Editing a minibinder against a four-helix bundle copper-binding protein

Our target is a four-helix bundle copper-binding protein from Bacillaceae.

Here is its sequence: MAIERDKNIIELCISCKDMCADWLEEHNIKSPLQASNDCEKLMLECYDICSYTITALQRETPFAKEICQLCELICESCGNECTSSDSTQTQKCADLCYEVAESCRIRLF

And here is the starting minibinder: LRGLLKRLKERVREAIEEDEEETEELRWNRSFLEWLEAFEDDFEWIVELHERHERRRRGRRRAQ

Computed backbone of the complex, before any changes:
Amino acid sequence: MAIERDKNIIELCISCKDMCADWLEEHNIKSPLQASNDCEKLMLECYDICSYTITALQRETPFAKEICQLCELICESCGNECTSSDSTQTQKCADLCYEVAESCRIRLF
Amino acid sequence: LRGLLKRLKERVREAIEEDEEETEELRWNRSFLEWLEAFEDDFEWIVELHERHERRRRGRRRAQ
Repeated sequence: MAIERDKNIIELCISCKDMCADWLEEHNIKSPLQASNDCEKLMLECYDICSYTITALQRETPFAKEICQLCELICESCGNECTSSDSTQTQKCADLCYEVAESCRIRLF
Repeated sequence: LRGLLKRLKERVREAIEEDEEETEELRWNRSFLEWLEAFEDDFEWIVELHERHERRRRGRRRAQ
């Protein structure tokens, strides 16, 4: 069973994963080959790392700290690259990615 | 930071080696390791983006 802090991270990752999936579908991006810029590439990576982080924390894996460090890096980078978009949907994704990164950062302290 | 991916891969490999039976957890750990190995090229350019952002932050001047 995940600890209280990890439950918050898990909930944010679920929301972020779902929002990234919707974003990717709206932009017709299903694989890295279809991604044409850094934001699109990072949206794919953010979707993947959120998916892995959810399961890793639910199972209380011995690498929970390390996966959270990676999740923080990817999600912060996604936010940084996507936050300058004119699109409201893209900005909402970037904001949620920042929330995930912040929750991961807090866990590490 | 650049050591993060190497250490994470090592920890996942250790978890795989400790499993003696084919379980859903073992299959998931192998899938994650495969993703990490494919991710390695992306990791390098993501670290470079992060380092650029950190250099901008450190060079930042507080507005009055």

Every structure and binding effect we discuss is a model prediction, so experiments might tell a different story.

We begin with the binder mutant R11K+W35Y+D42R. Arg11 reaches the target's Glu66 and Pro62 backbone, Trp35 lies against target Asp48, Ile49 and Tyr52, and Asp42 sits beside target Glu45. The predicted effect is positive, and this becomes the running best. Lys11 keeps the salt bridge to Glu66, Tyr35 stays against Asp48 and Tyr52, and Arg42 pairs with Glu45. Turning charge repulsion into attraction is the likeliest explanation, although we cannot separate the three edits.

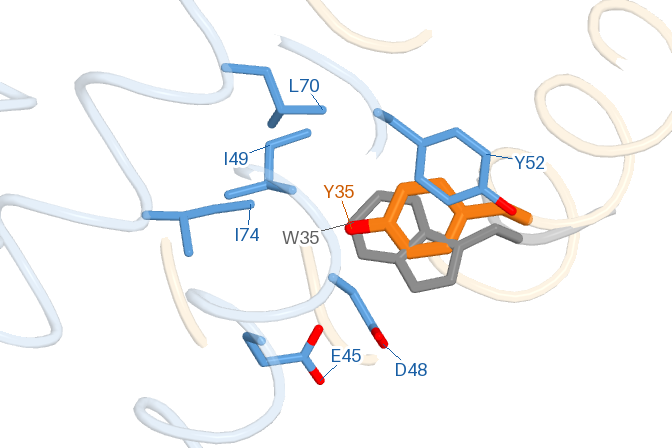
W35Y is shown with the old side chain gray, the new one orange, and target residues including Asp48, Ile49 and Tyr52 blue. Here and below, any dashes link polar atoms that lie close in one sampled model; a bond that most other predictions lack is treated as absent in the text.

Next comes K6P+E24I+F32L. In the binder, Lys6 has no steady partner, Glu24 grazes target Arg59, and Phe32, on the second helix, rests on target Tyr52, Phe63 and Ile67. This mutant has a positive predicted effect, so all three edits carry forward. Leu32 covers the same hydrophobic patch, Ile24 still only grazes Arg59, and Pro6 stays off the target. The contacts do not explain the gain.

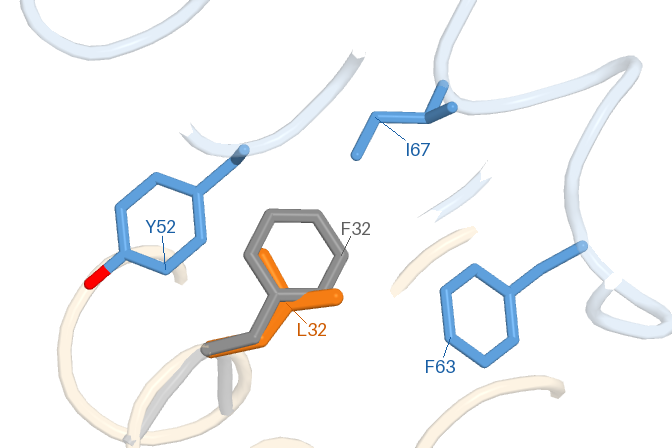
F32L is shown beside target Tyr52, Phe63 and Ile67.

Now take F39L+R52T, both on the binder's second helix. Phe39 spans target Glu45, Leu70 and Ile74, while Arg52 makes no lasting contact. The predicted effect is about neutral, and the running best stands. Leu39 retains only Leu70, and Thr52 remains out of contact. Leucine may supply enough hydrophobic surface here despite its shorter reach.

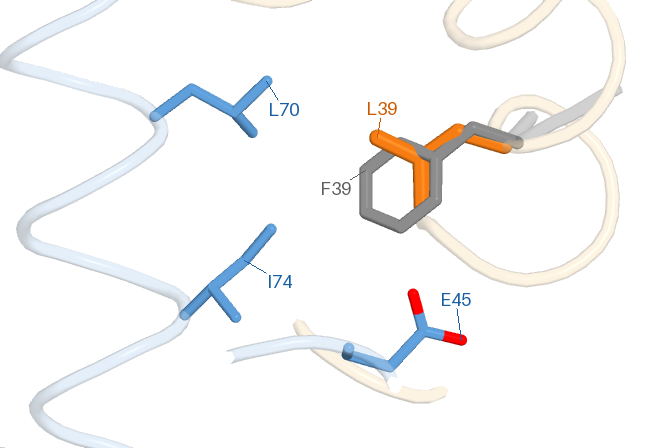
F39L appears with target Glu45, Leu70 and Ile74.

In L1M+F43Y+H50V, all three original binder residues touch target Leu73, and Phe43 also meets target Leu70. Here the predicted effect is negative, and we keep none of the edits. Met1 loses steady contact, Tyr43 keeps both leucines, and Val50 touches Leu73 and target Ser77. A hydroxyl among leucines could be costly, but either of the other edits could also contribute.

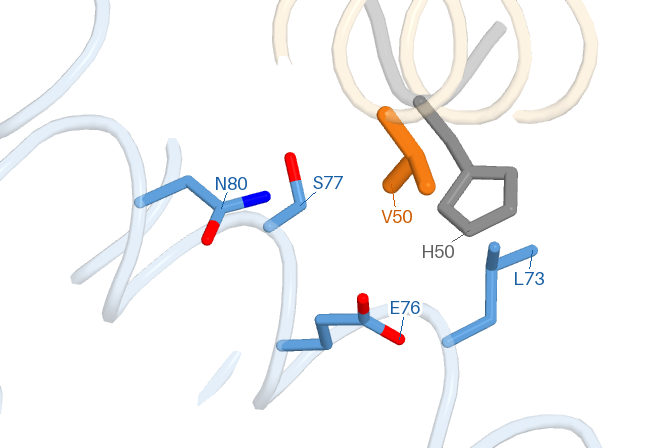
H50V is drawn with target Leu73, Glu76, Ser77 and Asn80.

Consider L4N+V12F+E54R. On the binder's first helix, Leu4 contacts target Glu66, Gln69 and Leu70, and Val12 contacts target Phe63. On the second, Glu54 lies near the like charge of target Glu76. The predicted effect is strongly negative. The mutant cannot be placed reliably on the target, leaving no new contacts to read. Perhaps polar Asn4 and bulky Phe12 disrupt packing enough to outweigh any relief of charge repulsion.

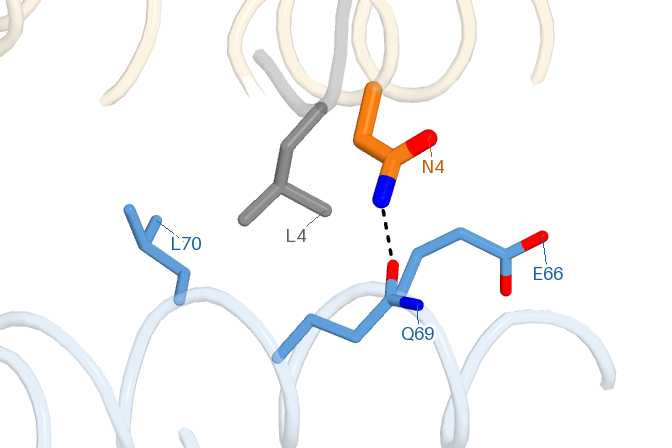
L4N is shown near target Glu66, Gln69 and Leu70.

With L4V+F39Y, we change the same binder Leu4 along with Phe39, the ring against target Glu45, Leu70 and Ile74. We get a large negative predicted effect. Val4 loses target Glu66, and Tyr39 hydrogen-bonds to Glu45 but leaves Leu70. The binder also loses Lys11's salt bridge and Ser31's hydrogen bond to target Tyr52, suggesting a wider shift that the new bond cannot repay.

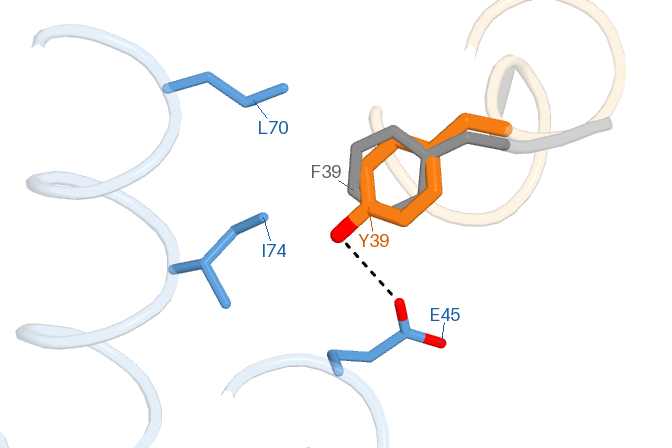
F39Y is drawn among target Glu45, Leu70 and Ile74.

Our next mutant is N29W+L32Y+H53Y. Binder Asn29 brushes target Phe63, Leu32 sits on target Tyr52, Phe63 and Ile67, and His53 hydrogen-bonds to target Asn80. The predicted effect turns out strongly negative. Trp29 reaches target Arg59, Thr61, Phe63 and Ile67, but binder Tyr32 and Trp28 both lose Phe63, and Tyr53 lacks the hydrogen bond. The added bulk may displace side chains that already fit well.

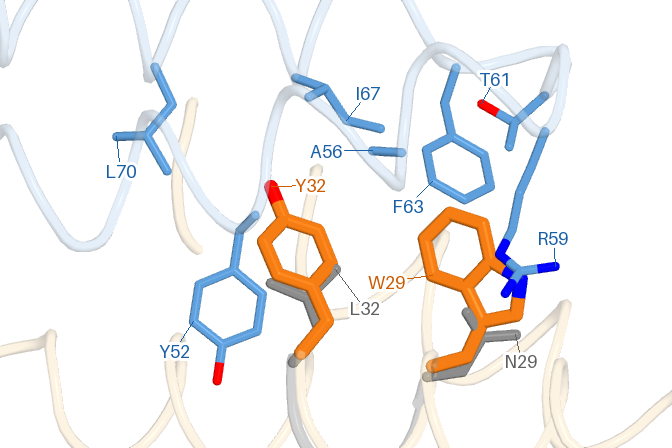
L32Y and N29W appear with target residues including Tyr52, Arg59, Phe63 and Ile67.

Then we have E25Q+F39I+H53S. Binder Glu25 lies against target Arg59, Phe39 against target Glu45, Leu70 and Ile74, and His53 against target Asn80. Together the edits have a negative predicted effect. Gln25 keeps Arg59, but Ile39 only skims Glu45 and Leu70, and Ser53 hardly reaches Asn80. The smaller side chains probably leave the second helix less well seated.

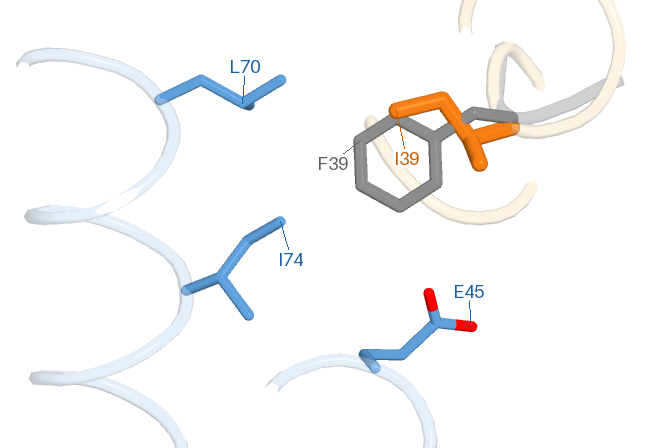
F39I is shown with target Glu45, Leu70 and Ile74.

What about A15Y+F39Y? Ala15, on the binder's first helix, just reaches target Pro62 and Phe63, while Phe39 has its usual target partners, Glu45, Leu70 and Ile74. The predicted effect is negative by a wide margin. Tyr15 makes fuller contact with Pro62 and Phe63, while Tyr39 again trades Leu70 for a hydrogen bond to Glu45. That repetition casts suspicion on the Tyr39 hydroxyl, though neither mutant tests it alone.

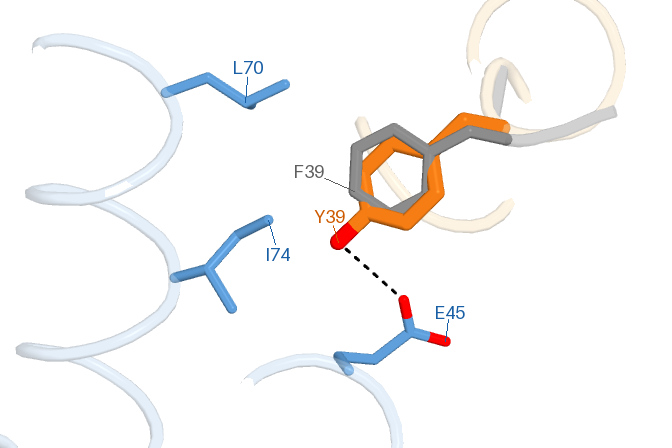
F39Y appears beside target Glu45, Leu70 and Ile74.

L1M+L4W changes the binder's N-terminal end, where Leu1 touches target Leu73 and Leu4 touches target Glu66, Gln69 and Leu70. The predicted effect is positive, giving us a new running best. Met1 keeps Leu73, while Trp4 holds steadily only to Gln69. An indole can lie favorably against an amide, but these reduced contacts do not readily explain the improvement.

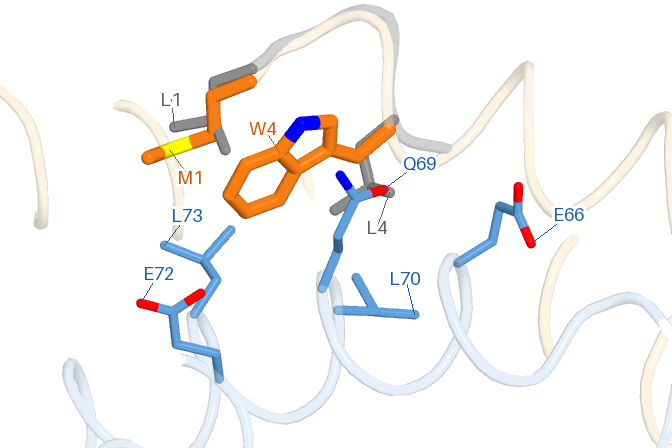
L4W and L1M are drawn with target residues including Glu66, Gln69, Leu70 and Leu73.

From there we move to W4F+K11H+F43W. Binder Trp4 touches target Gln69, Lys11 meets target Phe63 and pairs with Glu66, and Phe43 rests on target Leu70 and Leu73. A strongly negative predicted effect follows. Phe4 adds Glu66 and Leu70, His11 replaces the salt bridge with a hydrogen bond, and Trp43 keeps both leucines, while binder Leu8 loses target Ile67 and Leu70. The lost charge pair and crowding by Trp43 are both plausible causes.

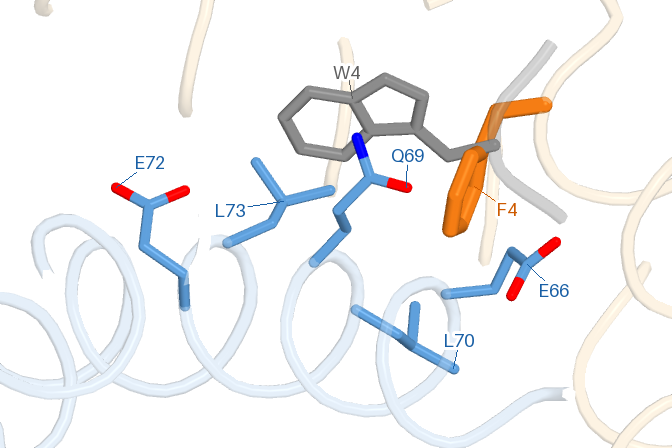
W4F is shown with target residues including Glu66, Gln69 and Leu70.

Now consider K11R+R42K+F43Q. Binder Lys11 and Arg42 form salt bridges to target Glu66 and Glu45 respectively, and Phe43 covers target Leu70 and Leu73. The predicted effect is large and negative. Both bridges survive the swaps, but Gln43 makes no steady contact, and binder Leu8 and Trp28 lose hydrophobic partners. Taking a nonpolar ring off the target's leucines seems the most likely cause.

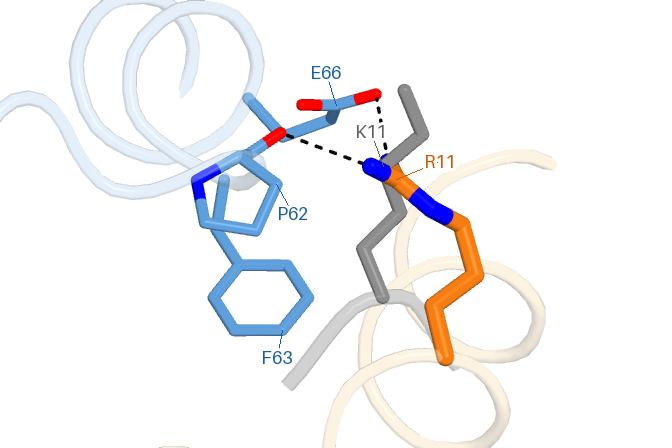
K11R appears with target Pro62, Phe63 and Glu66.

Y35V+F39K+W45N runs along the binder's second helix. Tyr35 contacts target Asp48 and Tyr52, Phe39 contacts target Glu45, Leu70 and Ile74, and Trp45 contacts target Asp38, Lys41 and Leu42. For this mutant, the predicted effect is strongly negative. Lys39 forms salt bridges to Glu45 and Asp48, but Val35 and Asn45 lose steady contact. The new charge pairs apparently cannot replace so much aromatic surface.

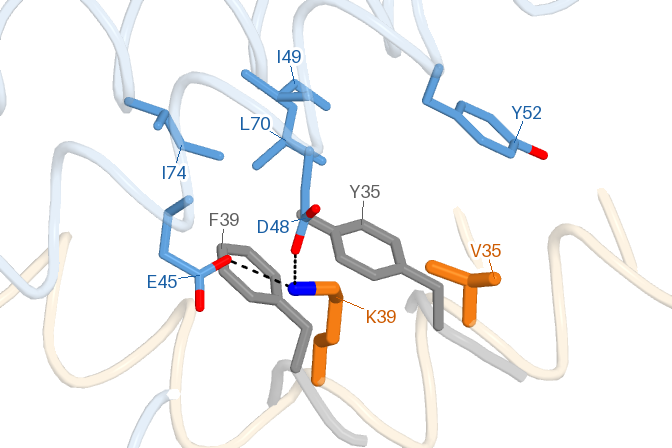
F39K and Y35V are drawn with target residues including Glu45, Asp48 and Tyr52.

In R7Q+L32E+E54D, the binder's original Arg7 grazes target Glu66, Leu32 sits on target Tyr52, Phe63 and Ile67, and Glu54 lies near target Glu76. The predicted effect comes out heavily negative. No trustworthy arrangement of the complex emerges, so we can only infer a cause. Glu32 is the leading suspect, because burying a carboxylate against a hydrophobic patch strips it of water with little in return.

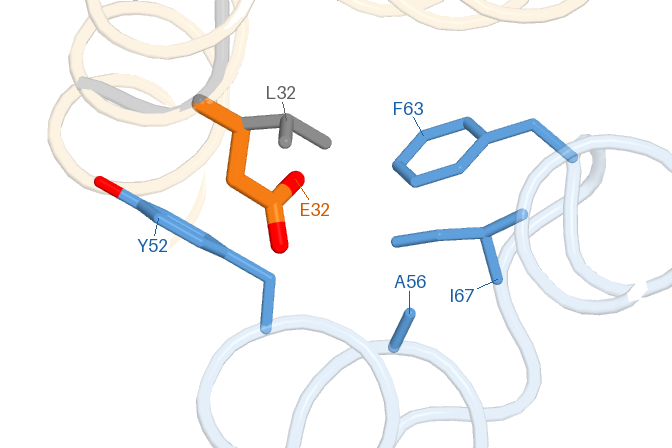
L32E is laid onto the earlier design's pose, beside target Tyr52, Ala56, Phe63 and Ile67.

We turn to F39Y+R42Q+L49R. Binder Phe39 touches target Glu45, Leu70 and Ile74, Arg42 pairs with Glu45, and Leu49 skims target Asp38, Leu42 and Glu81. We see a strongly negative predicted effect. Arg49 gains salt bridges to Asp38 and Glu81, but Gln42 cannot keep the bridge to Glu45, and Tyr39 now meets target Pro32 and Glu45, leaving Leu70 and Ile74. Gains at the edge probably fail to offset losses in the middle.

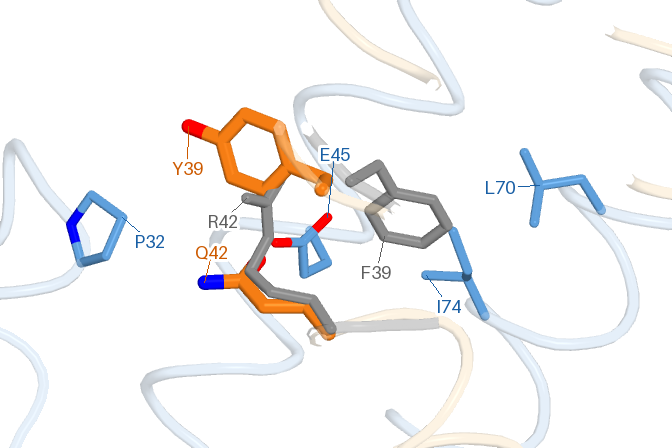
F39Y and R42Q appear with target Pro32, Glu45, Leu70 and Ile74.

Next is M1L+R7Q+W45F. Binder Met1 touches target Leu73, Arg7 brushes target Glu66, and Trp45 spans target Asp38, Lys41 and Leu42. The predicted effect is negative, so the running best stays. Leu1 keeps Leu73 and Gln7 settles against Glu66, but Phe45 retains only Lys41. The smaller ring may cover this end of the site too sparsely.

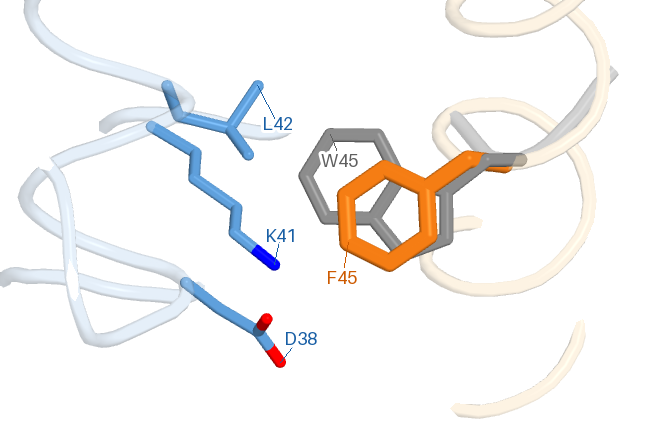
W45F is shown beside target Asp38, Lys41 and Leu42.

Our best design overall therefore carries L1M+L4W+K6P+R11K+E24I+F32L+W35Y+D42R. Relative to the start, the predicted effect is strongly positive, and the interface is modelled with confidence.

Its sequence is: MRGWLPRLKEKVREAIEEDEEETIELRWNRSLLEYLEAFEDRFEWIVELHERHERRRRGRRRAQ

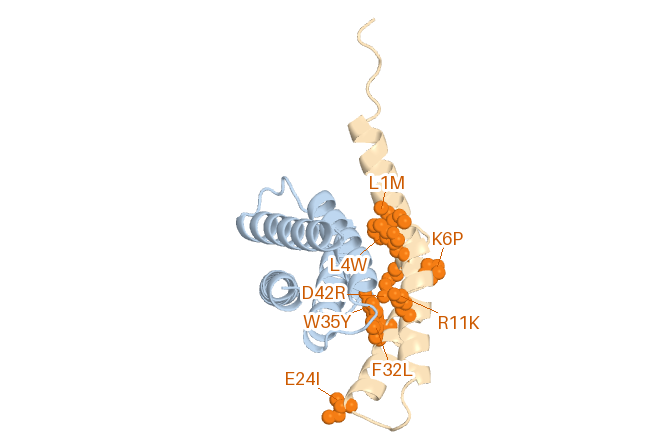
The final complex shows the target in pale blue and the binder in pale orange, with side chains that differ from the start as orange spheres.

So what does this target want? Because the edits come in groups, each preference is an inference. The predictions favor a hydrophobic center, with binder Leu8, Val12, Trp28 and Leu32 around target Phe63, and binder Phe39 and Phe43 over target Leu70, Leu73 and Ile74. Leucine seems tolerable at binder position 39. They also favor positive charges at binder positions 11 and 42, facing target Glu66 and Glu45, and aromatic side chains around the center: Trp4 on target Gln69, Tyr35 on target Asp48 and Tyr52, and Trp45 across target Asp38, Lys41 and Leu42.

On the binder, the predictions argue against tyrosine or a charged residue at positions 32 and 39, a more polar or larger residue at 43, a smaller one at 45, and extra bulk near target Phe63. They do not favor a new hydrogen bond or salt bridge when it comes at the cost of the central hydrophobic packing.